# Nanobody substitutions at the C-terminal domain of IF5A

Target, a translation elongation factor IF5A C-terminal domain-containing protein from Amniota: LGRKSTGRNEFTLICIQDGYLSLLTETGEVREDLKLPEGELGKEIEGKYNAGEDVQVSVMCAMSEEYAVAIKPCK

Starting nanobody: QVQLQESGGGLVQAGGSLRLSCAASGTIYSIFGDGWYRQAPGKERELVASIYDDRYTGYADSVKGRFTISRDNAKNTVYLQMNSLKPEDTAVYYCAVRPRSSYRYYNYWDYWGQGTQVTVSS

Computed backbone of the complex, before any changes:
Amino acid sequence: LGRKSTGRNEFTLICIQDGYLSLLTETGEVREDLKLPEGELGKEIEGKYNAGEDVQVSVMCAMSEEYAVAIKPCK
Amino acid sequence: QVQLQESGGGLVQAGGSLRLSCAASGTIYSIFGDGWYRQAPGKERELVASIYDDRYTGYADSVKGRFTISRDNAKNTVYLQMNSLKPEDTAVYYCAVRPRSSYRYYNYWDYWGQGTQVTVSS
Repeated sequence: LGRKSTGRNEFTLICIQDGYLSLLTETGEVREDLKLPEGELGKEIEGKYNAGEDVQVSVMCAMSEEYAVAIKPCK
Repeated sequence: QVQLQESGGGLVQAGGSLRLSCAASGTIYSIFGDGWYRQAPGKERELVASIYDDRYTGYADSVKGRFTISRDNAKNTVYLQMNSLKPEDTAVYYCAVRPRSSYRYYNYWDYWGQGTQVTVSS
């Protein structure tokens, strides 16, 4: 069988600490296992967080890995 | 250390409302998050609602639209407003607090209350 990677999940960014993102699910659980990405996306995430903006982070599952791929304004 | 005291539980008819309170006392540092869990007999404890930094909230699918979590920092108290209660909401409700800390654990709650019984009759 081929790979079974699936779509994106959206999380609310609530904290960045020690290079890790604290991501809140809609059901109220927090995951803290993902690192702030390197490069321009990471700079944007950190910049908006430090400016006090509420953002959502899109996380993609690909090849059994998960990483932040985008941000969106909170609804 | 921190002590948590729940109140507001009791017996209520289906369709009714209750407001749970969880007051924190003792040596209190900056609080990062508050949560409400519940456990019915024979079932695992489940997260009902959480609030982080007094504004970021999440809710179990079974309670969305009916329950609201909020926090009053001046009183160090977190609330759970429970509306449109159903018999399935019958459980012991526990509050939990996560202080802001340099030490990080996944799904970690440092302090728990003793629980308050909520019983919803049909």

The site consists mainly of target strands, carrying T12, I14, C15, S22, L24 and G28 through R31, with the acidic residues D18, E26, E32, D33 and D54 in adjoining loops. Initially, the binder's CDR1 and CDR2 gather around target I14, its framework reaches E26, G28 and E29, and CDR3 meets Y20 and E32.

Every structure and binding effect described here is predicted by computation, not measured. Numbering runs sequentially along each chain, without an antibody scheme. Substitutions are always in the binder, and each step modifies, and is compared with, the best design so far.

Step 1. D53R in CDR2 and Y106W in CDR3 are together expected to enhance affinity, and both are kept. Binder D53 only grazes target I14, whereas arginine hydrogen-bonds to its backbone. The tyrosine scarcely reaches target E32, but the larger tryptophan packs against F11, T25, E29 and R31. Binder R104 and N107 also gain backbone hydrogen bonds to target E32 and V30, respectively. Either substitution could be responsible.

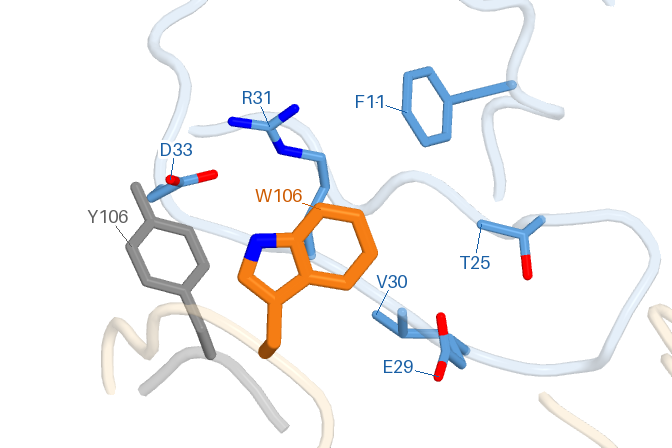
Y106W near target F11, T25, E29 and R31, with the old binder laid onto the new pose (old side chain gray, new orange, target residues blue). In every panel, a dashed line is a polar contact in that particular model; only those that persist from model to model count as bonds in the text.

Step 2. Y56M in CDR2 is expected to leave affinity about the same and is not adopted. Methionine preserves the packing on target T12, I14 and D54 but loses the hydrogen bond to D54, suggesting that this bond contributes little.

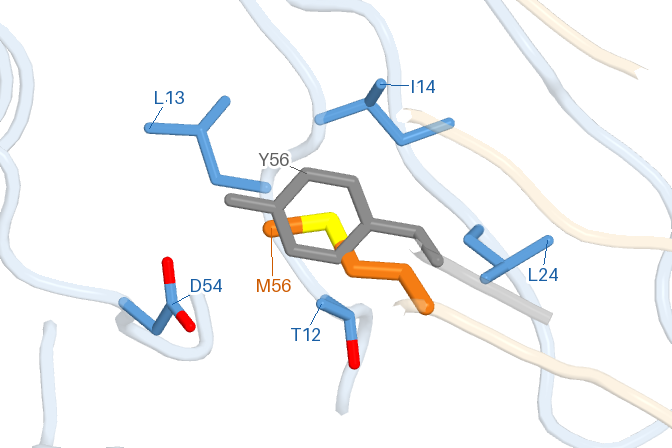
Y56M beside target T12, I14 and D54.

Step 3. Y52F in CDR2 with R98K in CDR3 is expected to enhance affinity, and the pair is carried forward. Phenylalanine covers target I14, L24 and V30 as tyrosine does, and lysine retains the salt bridge to target E32. The unchanged contacts offer no explanation, although removing a hydroxyl from a hydrophobic patch could help.

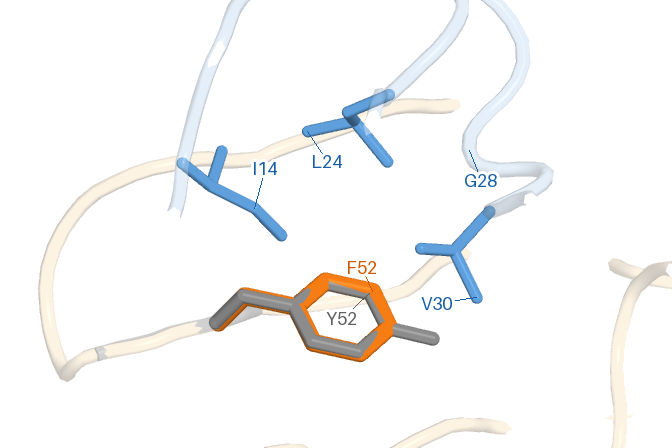
Y52F with target I14, L24 and V30.

Step 4. Combining Y56V with N107D in CDR3 is expected to reduce affinity sharply, so neither is kept. The complex cannot be placed reliably, leaving the new contacts unknown. Valine may be too short to replace tyrosine on target T12 and I14. Binder N107 hydrogen-bonds to the target's V30 backbone and lies against E29, which could repel aspartate.

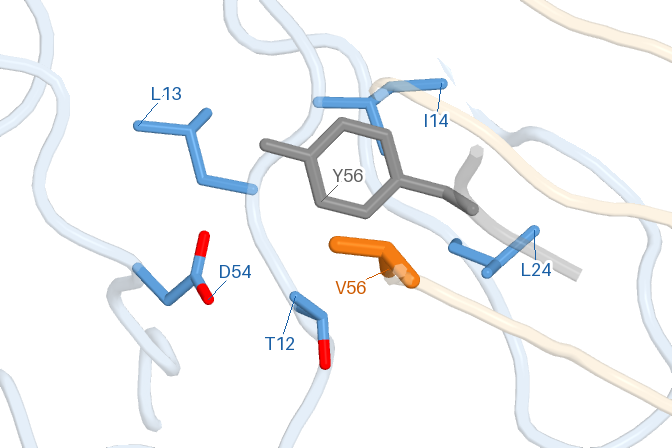
Y56V near target T12, I14 and D54.

Step 5. Y105G in CDR3 is expected to enhance affinity and joins the best design so far. The tyrosine merely brushes target V30, E32 and D33. Glycine forms a backbone-to-backbone hydrogen bond with E32, and binder S102 gains a hydrogen bond to that glutamate too. Shedding a poorly used ring probably lets the loop settle closer.

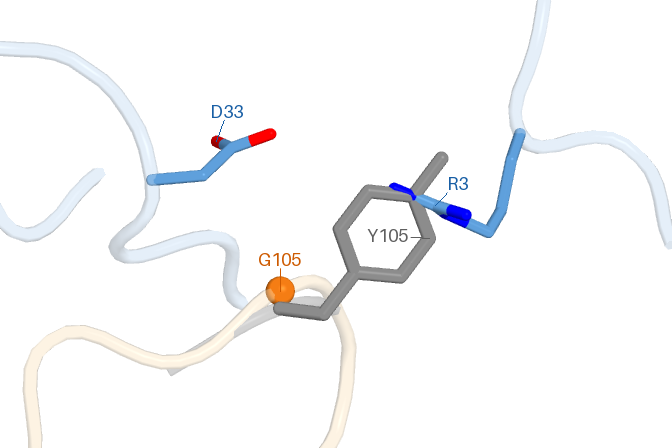
Y105G with target R3 and D33.

Step 6. F32L in CDR1 and S101G in CDR3 are expected to reduce affinity and are set aside. Leucine keeps the packing on target I14 and C15 but no longer reaches S22. Glycine gives up the serine's hydrogen bonds to target S22 and E32, while binder S102 and Y103 lose theirs to target E32 and D18. A looser CDR3 is one possible cause.

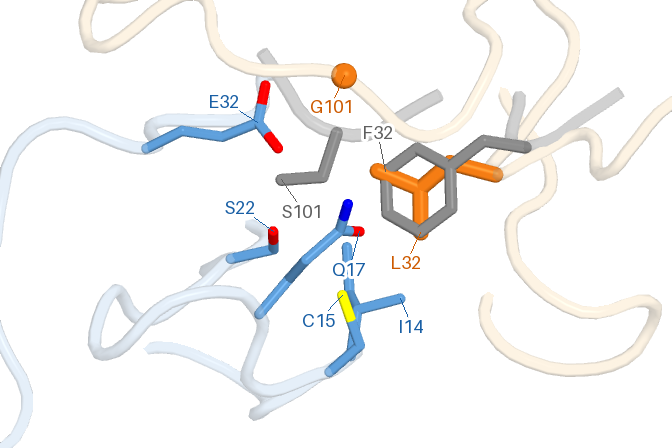
F32L and S101G near target I14, C15, S22 and E32.

Step 7. With Y56L, no appreciable change in affinity is expected, and tyrosine stays. Leucine packs on target T12 and I14 without engaging D54. As with methionine, a sizeable nonpolar side chain seems sufficient.

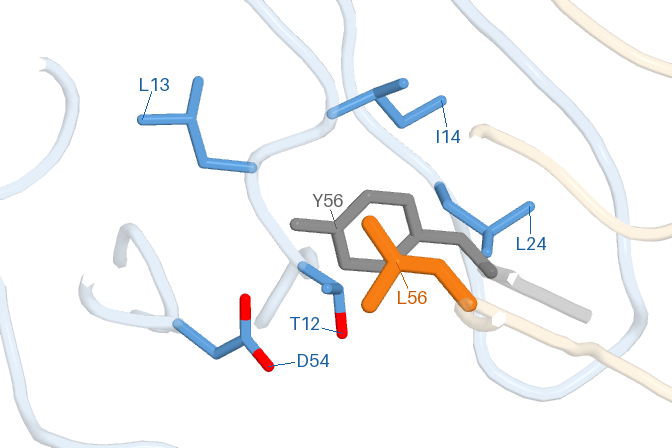
Y56L beside target T12, I14 and D54.

Step 8. F32L paired with Y56L is expected to leave affinity much as it is, and neither is retained. Binder L32 again misses target S22, and L56 packs only on T12, while binder R53 adds packing on target I14 and a salt bridge to D54. Tolerance of F32L here points toward S101G in step 6, although the CDR3 hydrogen bonds to target E32 and D18 from binder S102 and Y103 vanish in both steps.

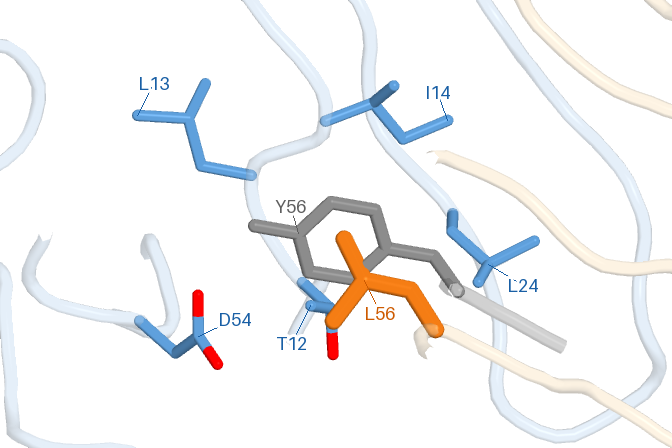
Y56L with target T12, I14 and D54.

Step 9. The reversions K98R and W106Y are expected to reduce affinity, so both are dropped. Arginine preserves the salt bridge to target E32. Tryptophan by now spans target R3, F11, T25, E29 and R31, whereas tyrosine packs only on R31 and D33, hydrogen-bonding to the latter. Lost coverage is a plausible cause, but K98R may contribute.

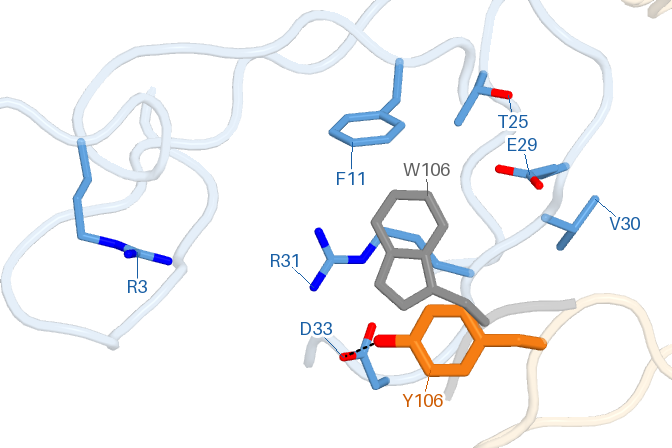
W106Y among target R3, F11, T25, E29, R31 and D33.

Step 10. Affinity is expected to hold steady with S102R in CDR3, which is not adopted. Arginine keeps the backbone hydrogen bond to target E32, loses the serine's other bond to it and forms no salt bridge. A nearby acid evidently does not guarantee that added positive charge will help.

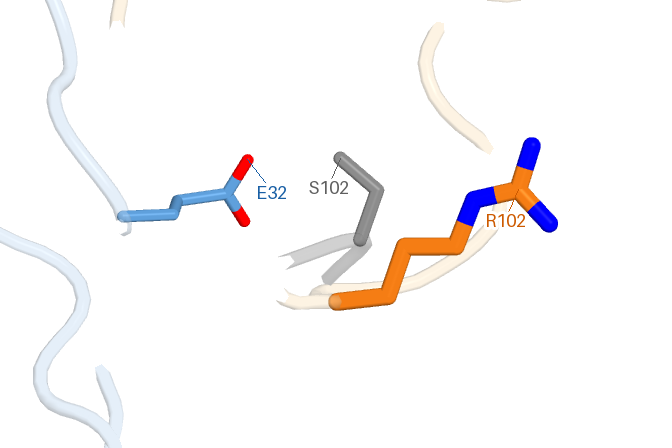
S102R beside target E32.

Step 11. Y56L with P99L in CDR3 is expected to make little difference to affinity, and the pair is left behind. Binder L56 holds only target T12, and neither proline nor leucine at 99 makes lasting contact with the target. The proline's rigidity appears dispensable.

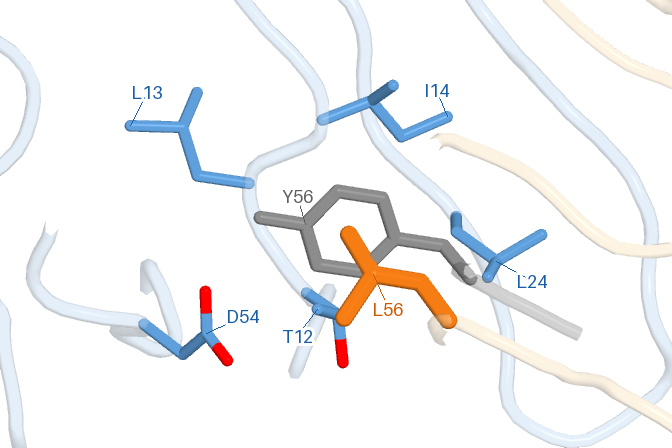
Y56L near target T12, I14 and D54.

Step 12. For K98Y, expected affinity is essentially unchanged, and lysine remains. Tyrosine replaces the salt bridge to target E32 with a hydrogen bond and packs on V30 and E32, while binder R104 gains a salt bridge to target D18. These gains may compensate, so position 98 need not be charged.

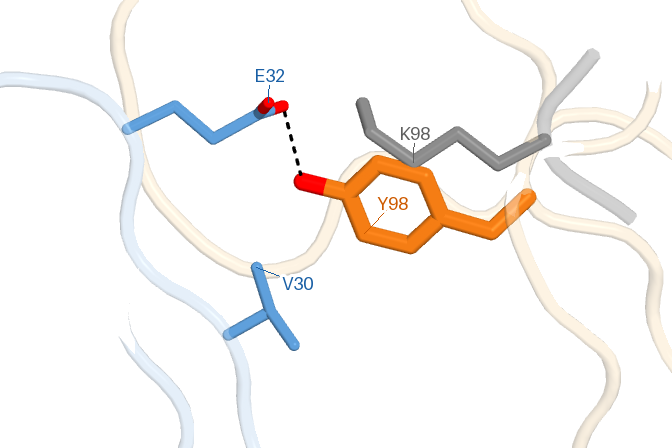
K98Y with target V30 and E32.

Step 13. R53Q is expected to reduce affinity and is discarded. Glutamine packs against target I14 but loses arginine's hydrogen bond to the backbone. Some CDR3 hydrogen bonds disappear as well, but they also do so in neutral steps. Arginine's reach, or its charge on this acidic surface, is the likelier explanation.

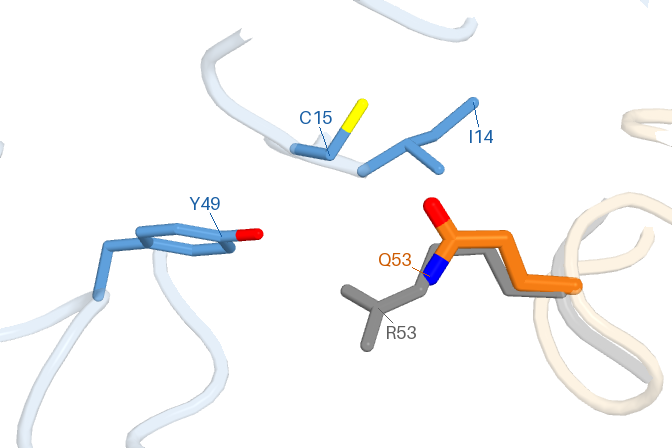
R53Q near target I14, C15 and Y49.

Step 14. R55H and Y56L, neighbors in CDR2, are expected to have little effect on affinity and are not kept. Histidine trades the salt bridge with target D54 for a hydrogen bond and packing, while leucine rests on target T12. The salt bridge seems replaceable.

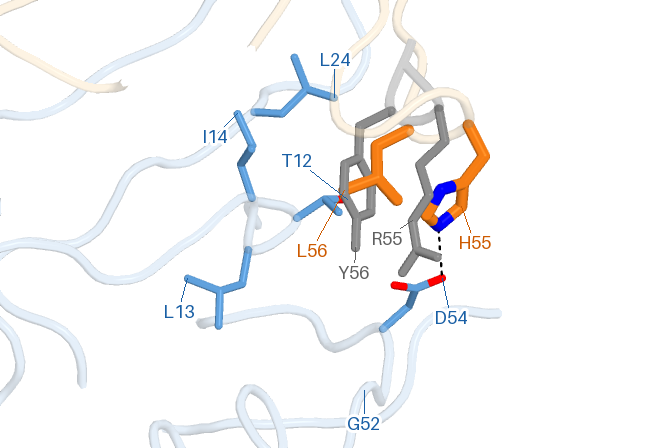
R55H and Y56L near target T12, I14 and D54.

Step 15. Y103E and W106Y, both in CDR3, are expected to reduce affinity greatly and are discarded. Binder Y103 packs on target Q17, D18 and Y20 and hydrogen-bonds to D18 and the Q17 backbone. Glutamate loses all of this, perhaps repelled by the nearby acids. Tyrosine at 106 holds only target E29 and R31, and binder S102 and G105 lose their bonds to target E32. The loss exceeds that of step 9, implicating Y103E without isolating it.

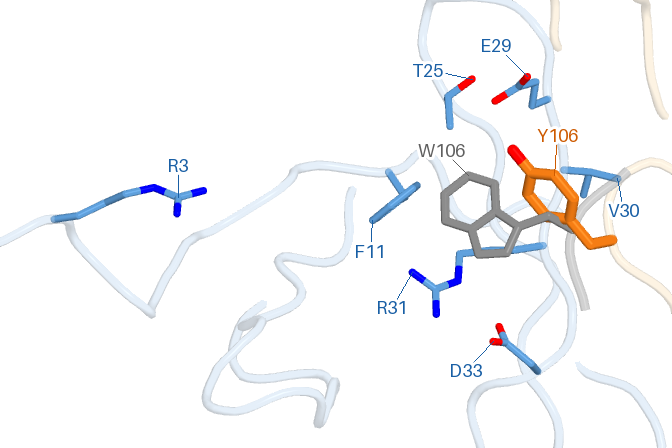
W106Y among target R3, F11, T25, E29 and R31.

Step 16. S101T is expected to be roughly neutral for affinity, and serine stays. Threonine makes only glancing contact with target C15, Q17, S22 and E32, losing the hydrogen bonds to the last two. Their loss alone is therefore unlikely to explain step 6.

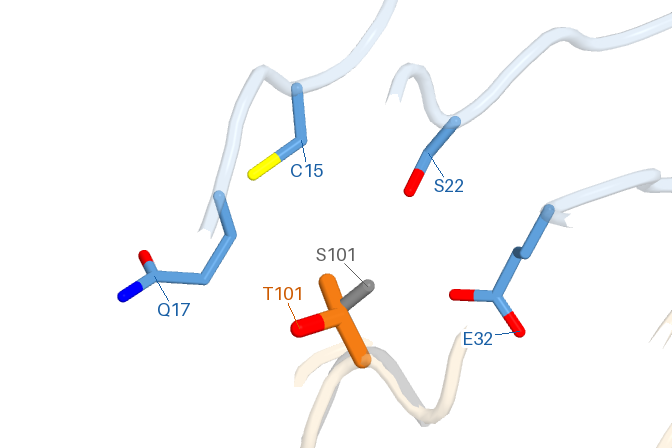
S101T near target C15, Q17, S22 and E32.

Step 17. Together, R53E and S101R are expected to reduce affinity, and neither goes forward. Glutamate packs on target I14 without the backbone hydrogen bond, echoing step 13. Arginine at 101 gives up the bonds to target S22 and E32 and hardly reaches Q17. Its bulk may add to the loss.

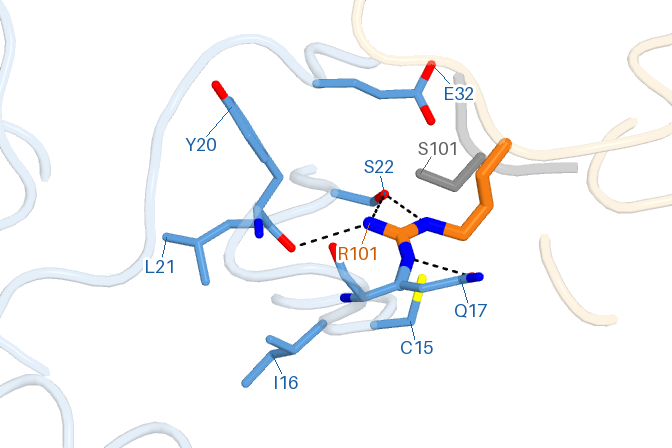
S101R near target Q17, S22 and E32.

Step 18. F32Y with N107T is expected to reduce affinity steeply and is set aside. Tyrosine gains hydrogen bonds to target S22 and E32 but stops packing on I14. Threonine loses asparagine's hold on target E29 and V30, and binder K98 loses its salt bridge to target E32. Steps 4 and 18 both replace binder N107, suggesting that it is an anchor, though neither changes it alone.

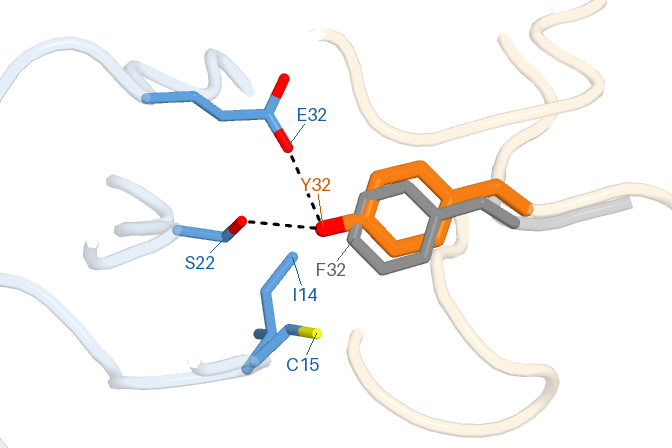
F32Y among target I14, C15, S22 and E32.

Step 19. R53D with Y59E in CDR2 is expected to reduce affinity, and both are dropped. Aspartate packs on target I14 but lacks arginine's backbone hydrogen bond. Binder residue 59 retains its backbone-to-backbone bond with target E26, although it now brings an acid close to another. Either substitution could cost affinity.

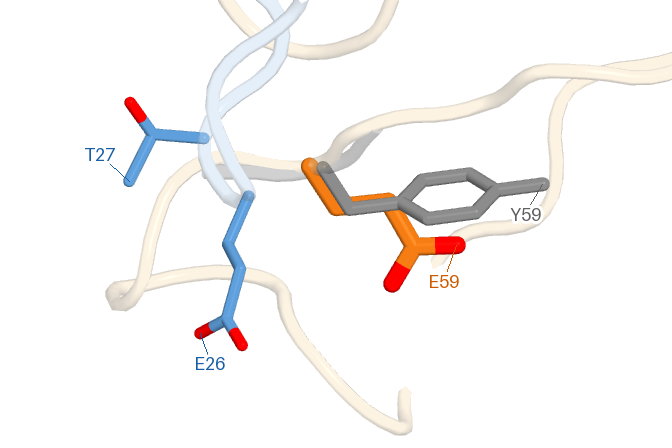
Y59E beside target E26 and T27.

The best design overall comes from step 5 and carries Y52F, D53R, R98K, Y105G and Y106W. It is expected to have much higher affinity than the start, with moderate confidence in the modelled interface.

Final nanobody: QVQLQESGGGLVQAGGSLRLSCAASGTIYSIFGDGWYRQAPGKERELVASIFRDRYTGYADSVKGRFTISRDNAKNTVYLQMNSLKPEDTAVYYCAVKPRSSYRGWNYWDYWGQGTQVTVSS

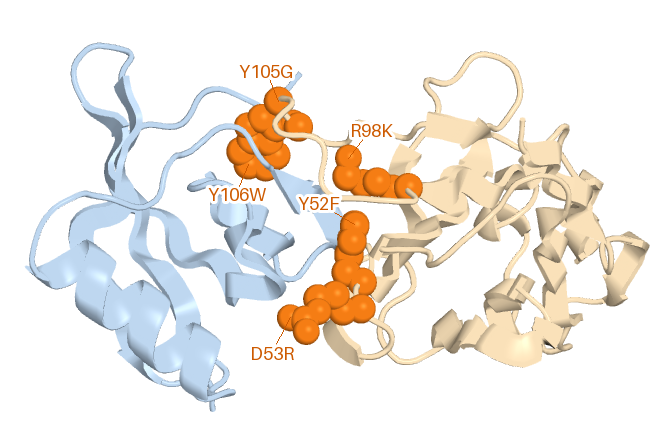
The final complex, with the target pale blue, the binder pale orange and side chains that differ from the start as orange spheres.

The predictions favor nonpolar cover over target I14, C15, L24 and V30, supplied by binder F32 and F52, with arginine at 53 reaching the target's I14 backbone. In CDR3, they favor glycine at 105 for a close approach to target E32, and tryptophan at 106 across target R3, F11, T25, E29 and R31. Binder Y103 and N107 also appear worth preserving, though the evidence comes from paired substitutions.

There is more latitude elsewhere. Binder position 56 accepts tyrosine, methionine or leucine, 55 arginine or histidine, 98 lysine or tyrosine, 101 serine or threonine, and 102 serine or arginine. The predictions argue against replacing binder R53, shrinking W106 or introducing acids on this already acidic interface: every step that adds one lowers expected affinity, although each also carries a second substitution.